Designing a nanobody against a DUF2796 domain-containing protein from Gemmatimonas

The site we are looking at poses a mixed chemical problem. Part of it is greasy, with aromatic and aliphatic side chains that want to be covered. Right beside that lie basic side chains, arginines and a lysine, which call for acids, and a loop region that carries acids of its own and calls for the opposite. Running through it is a strand whose backbone can hydrogen-bond with a binder. A good binder has to satisfy all of these at once.

The target is a DUF2796 domain-containing protein from Gemmatimonas, and the sequence shown may be one domain of it.

Target sequence: MQVPSAITLAGAISSRLAAICGTRSPLRCAPALLVAIALPVTASAQHVHGEARLIVGVEGRTGQAELRATGEDLFGFEHAARTAEERTKQTQIFTRLRTEGAKLLRFDPSLGCQVAAKNVRIDESGDHGEVVASYTINCRVAPQGKPLRFGISSAFPGIDRVSVQLVSDTAQTGATISRDRGQVVP

The binder is a nanobody, numbered sequentially along the chain rather than by an antibody scheme.

Starting binder: QVQLQESGGGLVQAGGSLRLSCATSTHTFPPLLMAWFRQAPGKEREFVAVLDNVTDDTDYANSVKNRFTISRDNAKNTVYLQMNSLKPEDTAVYYCAASLELLFDSSGSVYYNWGQGTQVTVSS

Predicted structure:
Amino acid sequence: MQVPSAITLAGAISSRLAAICGTRSPLRCAPALLVAIALPVTASAQHVHGEARLIVGVEGRTGQAELRATGEDLFGFEHAARTAEERTKQTQIFTRLRTEGAKLLRFDPSLGCQVAAKNVRIDESGDHGEVVASYTINCRVAPQGKPLRFGISSAFPGIDRVSVQLVSDTAQTGATISRDRGQVVP
Amino acid sequence: QVQLQESGGGLVQAGGSLRLSCATSTHTFPPLLMAWFRQAPGKEREFVAVLDNVTDDTDYANSVKNRFTISRDNAKNTVYLQMNSLKPEDTAVYYCAASLELLFDSSGSVYYNWGQGTQVTVSS
């Protein structure tokens, strides 16, 4: 497993700084003044402790995935990190999300798939803060018809189950994967 | 929503020091990226300093490097800008900014939430 050097990490933060030049104008980046009349909306989505959600889309030899889980399920807490131990846990989890995509989504090795992290964001729109990690998938051989397995509970022990939705150019399927047991076929 | 409140601005003589504070609040997580920007009268807002709140990596504009230091206090959810060796050209409104997103490639833009700003005036 390759580990970025300190220079590479510094270059990554500088690249993010260059990418933010488009956000220096708050008017262009924050169309926030649409006054939405908030009608009462019954929350129909239920969060089940220990359950993460995974959406996978594949077309030809490429695809994308989005893993969504609460802070409780990832870190064991849902507040801002206050102690050195809590910060260490957060750093370890975010590093794992950033660097271990192929261990989370395990395509058949013969397919030559790479699963690279694209971004991580925090979604506070619901009752619980969620970490959302996005991935790109690139394979040498198209993955349709071959099993996709998972290592999500192994990487994040607080996640007992993953609700998987997979859409490909040949299939639309879903499954609940308990403790990484089972598979989904693209 | 990230809420940001700057404080610590004021009048200071050239060569002096000042520390700006930015109280941040979220319900569940701290922001993933924290930054300071500034805007002098008649000029565009410019980058000053950034902190990656996951890796603790920092970066600075060339004009403030070695004089300004961005840091945080985990216990108070507060980000600081320590400004030393201040010059009249550092006179500006200083803005705290935060993002709930980290990009791992260089192809996108990061959305910032902004504070109200705090005035720093450096007299000669």

Every structure and every effect on binding described here comes out of a structure prediction model, not a laboratory test. Whether any of these designs really binds is unknown.

In the starting model, CDR1 of the binder covers the greasy patch. Its Phe29 sits against target Phe75, Ile122 and Val131, and its Leu32 against target Phe94, Val120 and Ile122. CDR3 runs along the target strand from Lys118 to Ile122, pairing backbone to backbone through Leu100, Leu102 and Phe104. CDR2 sits near target Arg87, where Asp56 forms a salt bridge. Each trial changes the template, meaning the best design so far, and a mutation is kept only if the prediction improves.

Trial 1. Swap in E101D/F104Y and the binder is predicted to end up a weaker binder. The template stays as it is. Both positions are in CDR3. Glu101 hydrogen-bonds to target Asn119 and lies against Arg121; Asp101 keeps only faint contact there. Tyr104 holds the same neighbors as Phe104, including target Arg98 and Lys118, and the same backbone pairing. The likelier weak point is therefore Asp101, whose side chain keeps the charge but is shorter, though the two mutations are not separated.

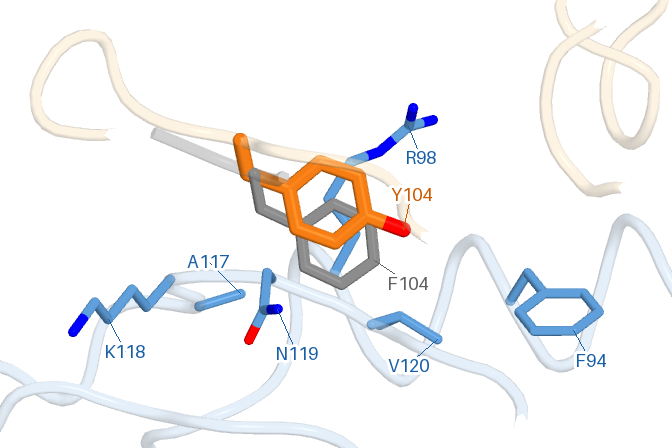
F104Y in close-up, with the old binder laid onto the new pose: old side chain gray, new one orange, and target residues, among them Arg98, Lys118 and Asn119, in blue. Dashes in these pictures mark polar contacts in a single prediction; only those that persist from model to model count as bonds in the text.

Trial 2. As for L33I/Y112I, the binder is predicted to end up binding much worse. Neither mutation is kept. Leu33 is in CDR1 and Tyr112 in CDR3, and in the template neither makes a steady contact with the target. With both changed to isoleucine, the model no longer settles on a trustworthy placement of the binder. The contacts don't explain this, because there were none to lose.

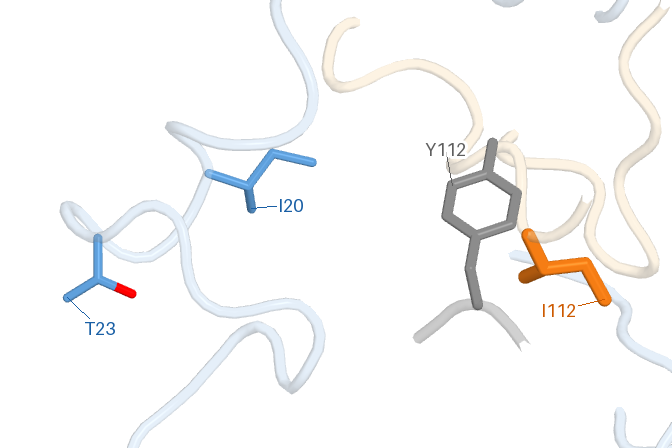
Y112I in close-up, with target Ile20 and Thr23.

Trial 3. Model output for D52K/D59Y: strongly impaired predicted binding to the target. The template is unchanged. Both residues are in CDR2, and both only graze the target, Asp52 near Ile13 and Arg98, Asp59 near Ile13 and Ser14. The variant has no reliable placement, so there are no new contacts to read. One plausible factor is that D52K puts a positive charge where an acid had been close to target Arg98.

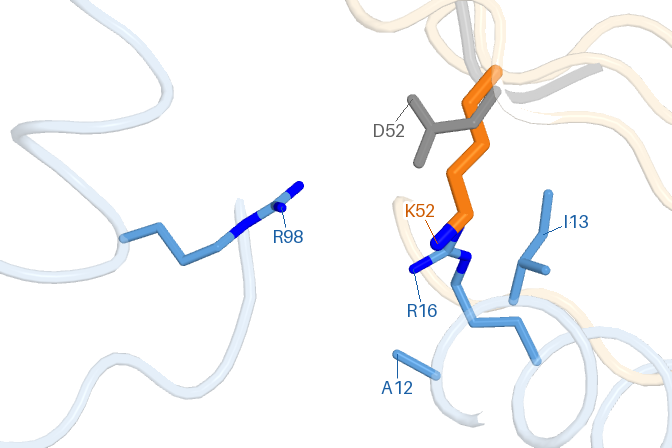
D52K in close-up, the variant laid onto the earlier design's pose, with target Ile13, Arg16 and Arg98.

Trial 4. Swap in L32Q/D59L and the binder is predicted to end up a much weaker binder. Neither mutation is carried forward. Leu32, in CDR1, sits against target Phe94, Val120 and Ile122, a thoroughly greasy set of neighbors. Asp59, in CDR2, only brushes Ile13 and Ser14. Again the model finds no dependable placement. A polar glutamine probably suits those neighbors poorly, but D59L changes at the same time and may share the blame.

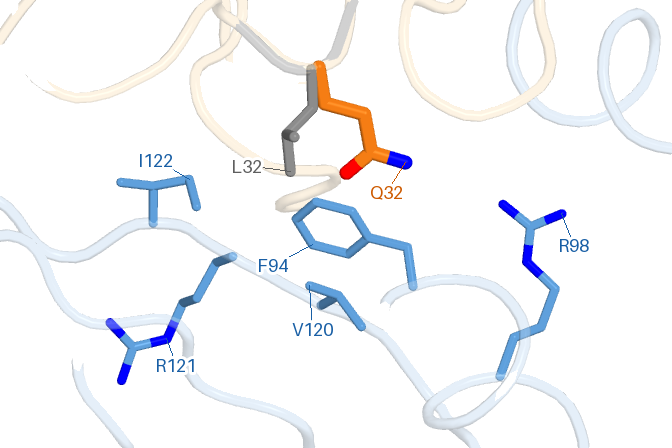
L32Q in close-up, the variant laid onto the earlier design's pose, with target Phe94, Val120 and Ile122.

Trial 5. As for F29V/L100M, the binder is predicted to end up binding worse. The template stands. Phe29, in CDR1, touches target Gly71, Phe75, Ile122, Gly129 and Val131; Val29 keeps only Phe75 and Ile122. In CDR3, Met100 retains the backbone pairing with Ile122 and adds contact with Glu124. The backbone hydrogen bond from Thr28 to Glu124 disappears as the pose shifts. Valine is probably too small to cover what phenylalanine covers.

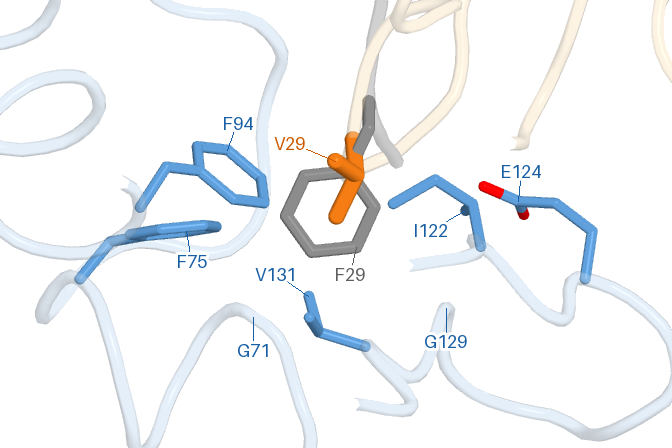
F29V in close-up, with target Phe75, Ile122, Gly129 and Val131.

Trial 6. Model output for N53Y/V110G: impaired predicted binding to the target. Neither mutation is kept. Asn53, in CDR2, makes a backbone hydrogen bond to target Arg87, and Tyr53 is left with only slight contact there. Val110, in CDR3, has no steady contact before or after. The shifted pose brings Phe29 against Glu130 and Val54 against Thr91, but loses Thr28's backbone bond to Glu124 and Pro30's contact with Ala80. The lost hydrogen bonds may outweigh the new contacts.

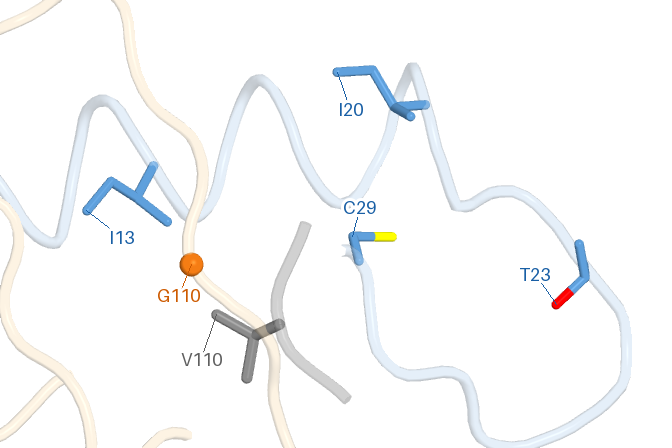
V110G in close-up, with target Ile13, Ile20, Thr23 and Cys29.

Trial 7. Swap in L103D/F104V and the binder is predicted to end up a stronger binder. Both mutations enter the template. In CDR3, Leu103 sits against target Asn119, while Asp103 lightly touches Arg16, Lys118 and Asn119. Val104 gives up Phe104's contact with Arg98 and Val120 but keeps the backbone pairing with Lys118. Neighboring Leu102 now reaches Arg98. Some CDR2 hydrogen bonds, to Arg87 and Thr91, are lost. An acid near basic Arg16 and Lys118 is a sensible match, though F104V may contribute too.

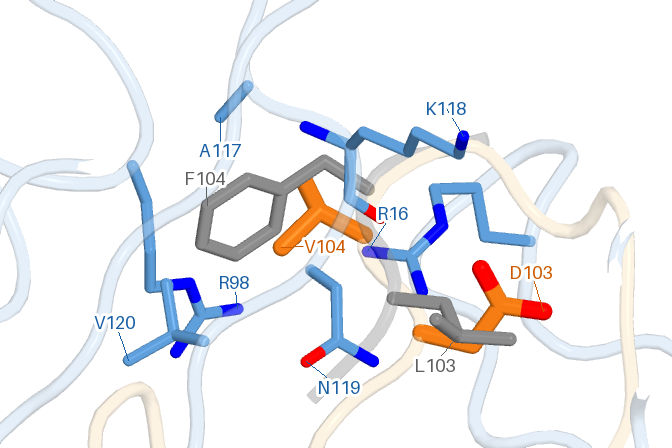
L103D and F104V in close-up, with target Arg16, Arg98, Lys118 and Asn119.

Trial 8. As for L32N/V104D, the binder is predicted to end up binding much worse. The template from trial 7 stays. Leu32 still sits in CDR1 against target Phe94, Val120 and Ile122. Val104, in CDR3, lies against Ala117, Lys118 and Asn119 and pairs with Lys118 through its backbone. With both changed, the model offers no placement worth trusting. Asparagine, like the glutamine tried earlier, likely brings unwelcome polarity to the greasy patch, but V104D cannot be cleared.

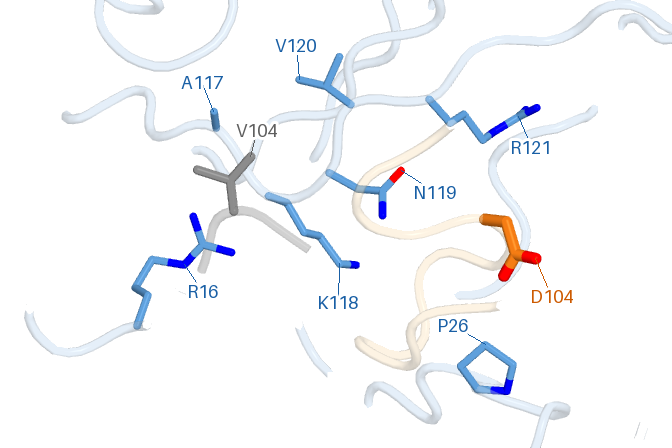
V104D in close-up, the variant laid onto the earlier design's pose, with target Ala117, Lys118 and Asn119.

Trial 9. Model output for T28R/L102F: greatly improved predicted binding to the target. Both mutations join the template. Thr28, in CDR1, touches target Glu78 and makes backbone hydrogen bonds to Ala80 and Glu124. Arg28 instead forms a salt bridge with Glu124, hydrogen-bonds to the backbone of Asp127, and lies against Glu78, His128 and Gly129. Phe102, in CDR3, keeps the contacts of Leu102, including Arg98. The visible gain is at position 28, where a positive charge meets acids, but the trial doesn't isolate it.

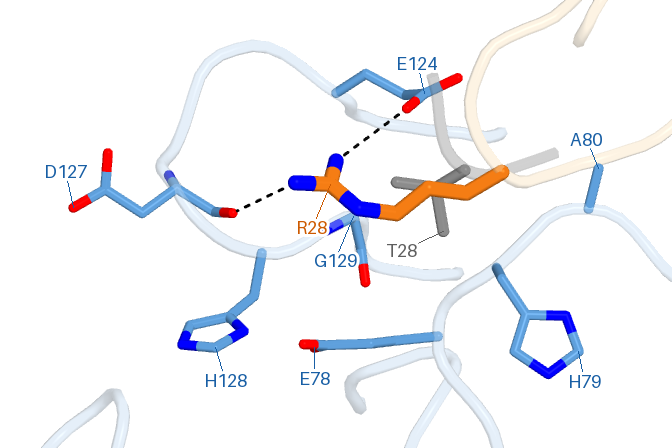
T28R in close-up, with target Glu78, Glu124, Asp127 and His128.

Trial 10. Swap in S106N/G108L and the binder is predicted to end up a stronger binder. Both mutations are carried forward. These CDR3 positions make no steady contact with the target, before or after. The pose does shift, and Pro30 in CDR1 now rests against target Phe94. That is a small change, and the contacts don't really account for the improvement.

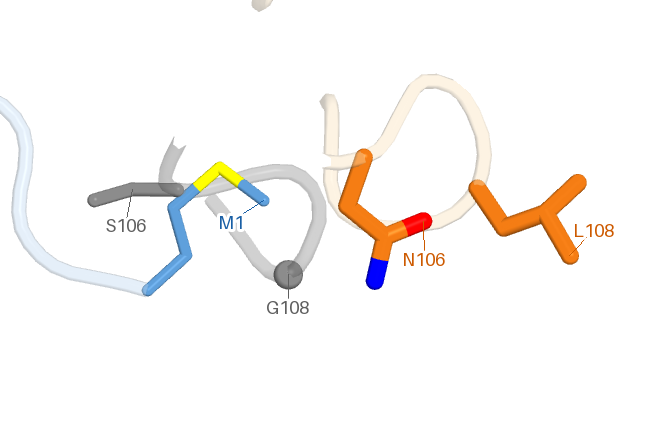
S106N and G108L in close-up, the old binder laid onto the new pose, with target Met1.

Trial 11. As for R28F/F102L, the binder is predicted to end up binding worse. The template from trial 10 holds. Phe28 still touches target Glu78, Glu124, His128 and Gly129, and regains backbone hydrogen bonds to Ala80 and Glu124. What goes is Arg28's salt bridge with Glu124 and its hydrogen bond to the backbone of Asp127. Leu102 keeps the listed contacts of Phe102. Losing the positive charge beside an acid probably costs something, with F102L as a possible accomplice.

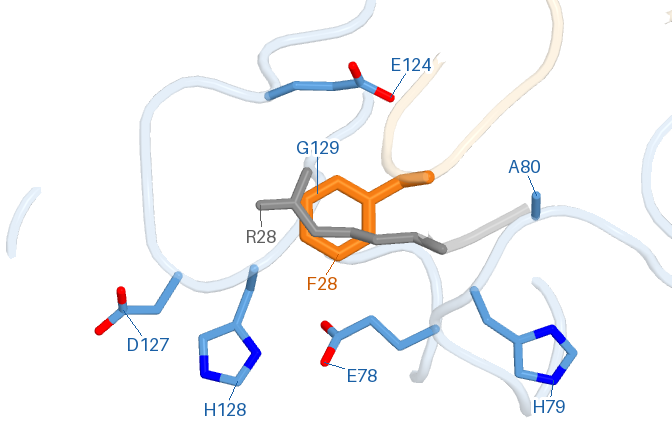
R28F in close-up, with target Glu78, Glu124, Asp127 and His128.

Trial 12. Model output for F29W/N106I: strongly impaired predicted binding to the target. Neither mutation is kept. Trp29, in CDR1, still meets target Gly71, Phe75, Ile122 and Gly129, but loses Glu124 and Val131. Position 106, in CDR3, has no steady contact either way. Around them, Arg28 loses both its salt bridge with Glu124 and its bond to the backbone of Asp127, and Pro30 leaves Phe94. The larger tryptophan may not fit this spot without disturbing its neighbors.

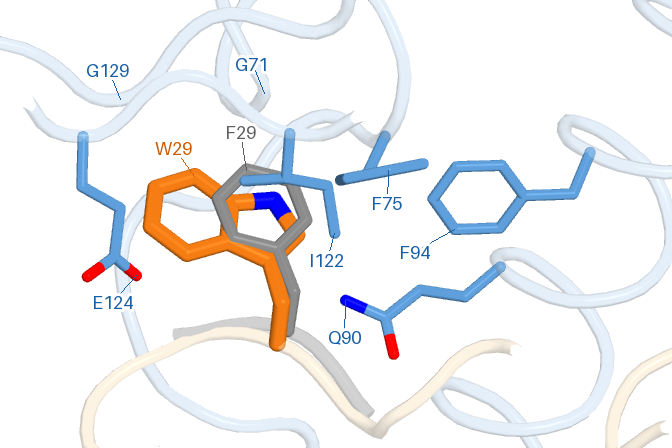
F29W in close-up, the old binder laid onto the new pose, with target Phe75, Phe94, Ile122 and Glu124.

Trial 13. Swap in T26E/F102L and the binder is predicted to end up a weaker binder. The template is unchanged. Thr26, in CDR1, only grazes target Ala80, and Glu26 sits firmly against it. Leu102 again matches Phe102 contact for contact. Nearby, though, Arg28 loses Glu78, His128 and its hydrogen bond to the backbone of Asp127, and moves against His79. A new acid so close to Arg28 may draw it away from the target's acidic loops.

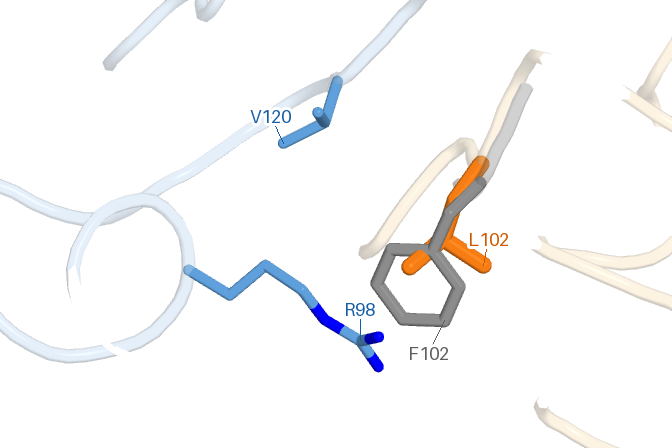
F102L in close-up, the old binder laid onto the new pose, with target Arg98 and Val120.

Trial 14. As for F29Y/D103W, the binder is predicted to end up binding much worse. Neither mutation goes forward. Tyr29 gains hydrogen bonds to the backbone of target Gly71, His128 and Gly129, but loses contact with Val131. In CDR3, Asp103 has by now a salt bridge with Lys118 and a hydrogen bond to Asn119; Trp103 merely lies against both. Losing the acid opposite a lysine is a likely cost, and Tyr29's new bonds evidently don't make up for the whole change.

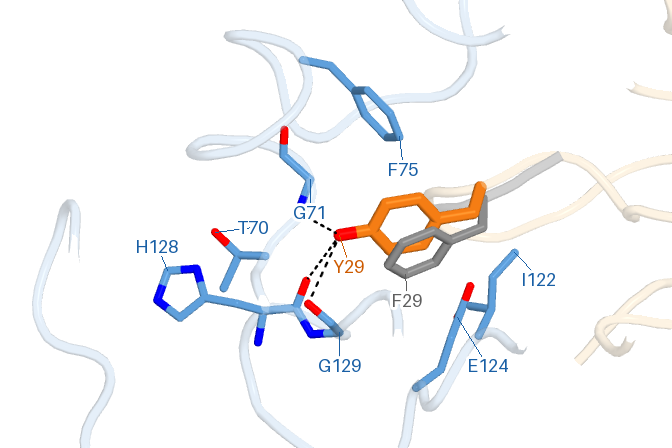
F29Y in close-up, the old binder laid onto the new pose, with target Gly71, Phe75, His128 and Gly129.

Trial 15. Model output for E101I/D103T: strongly impaired predicted binding to the target. The template stays. Both CDR3 acids go at once. Glu101's hydrogen bond to target Asn119 and its contact with Arg121 vanish, and Ile101 ends up against Thr91. Thr103 has no steady contact, so the salt bridge with Lys118 is gone too. The binder now adopts a different pose altogether, which fits the loss of two negative charges facing a basic surface.

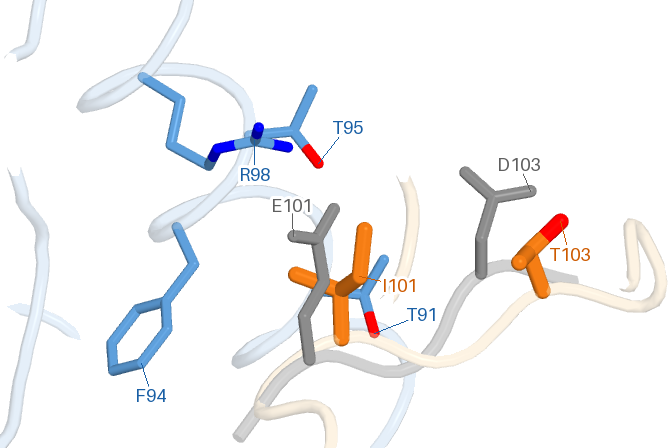
E101I and D103T in close-up, the old binder laid onto the new pose, with target Thr91, Phe94 and Arg98.

Trial 16. Swap in T55R/F102I and the binder is predicted to end up a much weaker binder. Neither mutation is kept. Thr55, in CDR2, only grazes target Arg98, and Arg55 places a like charge near it. In CDR3, Ile102 keeps its backbone bonds to Asn119 and Val120 but no longer covers Arg98. Arg28 also gives up its salt bridge with Glu124. Repulsion between the two arginines is a reasonable suspect, but F102I may matter as well.

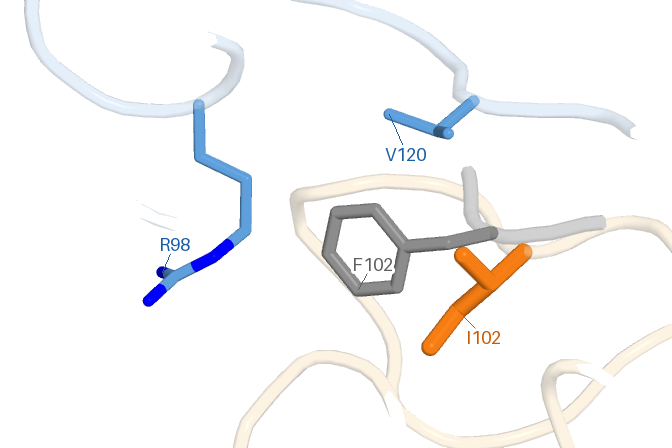
F102I in close-up, with target Arg98 and Val120.

Trial 17. As for P30Y/V54N, the binder is predicted to end up binding worse. The template holds. Pro30, in CDR1, rests against target Gln90 and Phe94, whereas Tyr30 makes only light contact with Gln90 and Ile122. Val54, in CDR2, also covers Phe94, and Asn54 trades that for a hydrogen bond to Thr95. Arg28's salt bridge with Glu124 is lost as well. Uncovering greasy Phe94 from two sides is probably unfavorable.

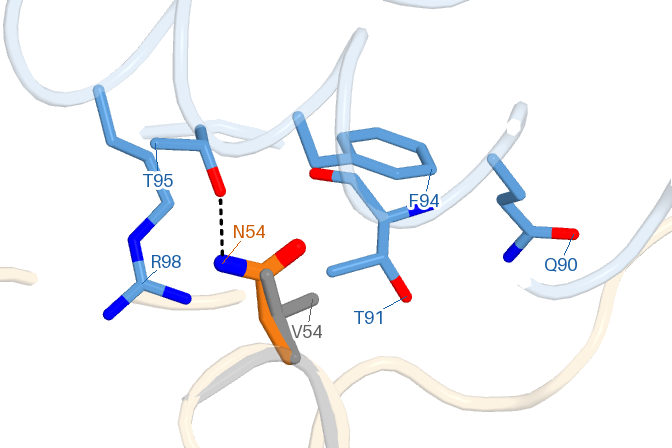
V54N in close-up, the old binder laid onto the new pose, with target Phe94, Thr95 and Arg98.

Trial 18. Model output for R28T/E101M: impaired predicted binding to the target. Neither mutation is kept. Thr28 touches only target His79, so the salt bridge with Glu124 and the bond to the backbone of Asp127 both go. Met101 still lies against Arg121 but cannot replace Glu101's hydrogen bond to Asn119, and Asp103 loses its own bond to that residue. Two charged side chains give way to uncharged ones, which likely weakens both ends of the interface.

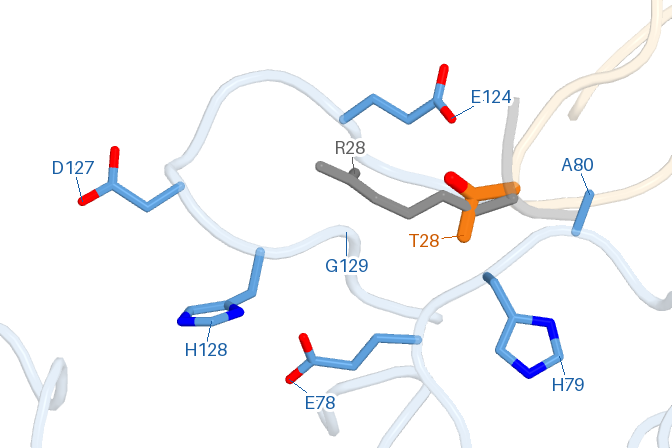
R28T in close-up, with target Glu78, Glu124, Asp127 and His128.

The best design overall is therefore the template from trial 10, which carries T28R, L102F, L103D, F104V, S106N and G108L. It is predicted to bind far better than the starting binder.

Final binder: QVQLQESGGGLVQAGGSLRLSCATSTHRFPPLLMAWFRQAPGKEREFVAVLDNVTDDTDYANSVKNRFTISRDNAKNTVYLQMNSLKPEDTAVYYCAASLEFDVDNSLSVYYNWGQGTQVTVSS

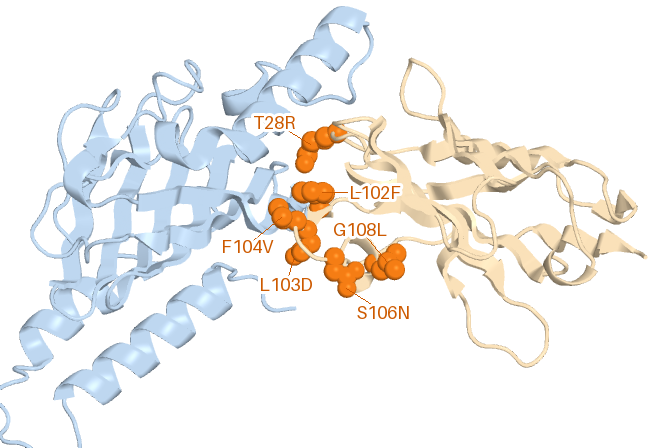
The whole final complex, target in pale blue and binder in pale orange, with the side chains that differ from the start as orange spheres.

What this target wants from a binder

The predictions favor a binder that matches each part of the site with its own chemistry. For the greasy patch around target Phe75, Phe94 and Ile122, they favor phenylalanine at position 29: valine, tryptophan and tyrosine all come in trials that fare worse. They favor leucine at 32, where both polar replacements coincide with a lost placement, and probably small nonpolar residues at 30 and 54 over Phe94.

Opposite the acidic loops, they favor arginine at 28, facing Glu124; both trials that remove it fare worse. Opposite the basic strand, they favor acids in CDR3: glutamate at 101, where even aspartate seems a poor substitute, and aspartate at 103, facing Lys118. Position 104 works as valine beside Asp103, holding the backbone pairing. Phenylalanine at 102 is favored more tentatively, since its replacements always arrive with another mutation.

The things to avoid are polar side chains in the greasy patch, added positive charge near Arg98, and the loss of the CDR3 acids. Positions 33, 59 and 112 also deserve caution: changing them goes with failed placements, though their contacts don't say why. The benefit of S106N/G108L is equally unexplained. Because every trial pairs two mutations, each of these lessons is a well-supported guess about the model's preferences, and only experiment can show whether the protein shares them.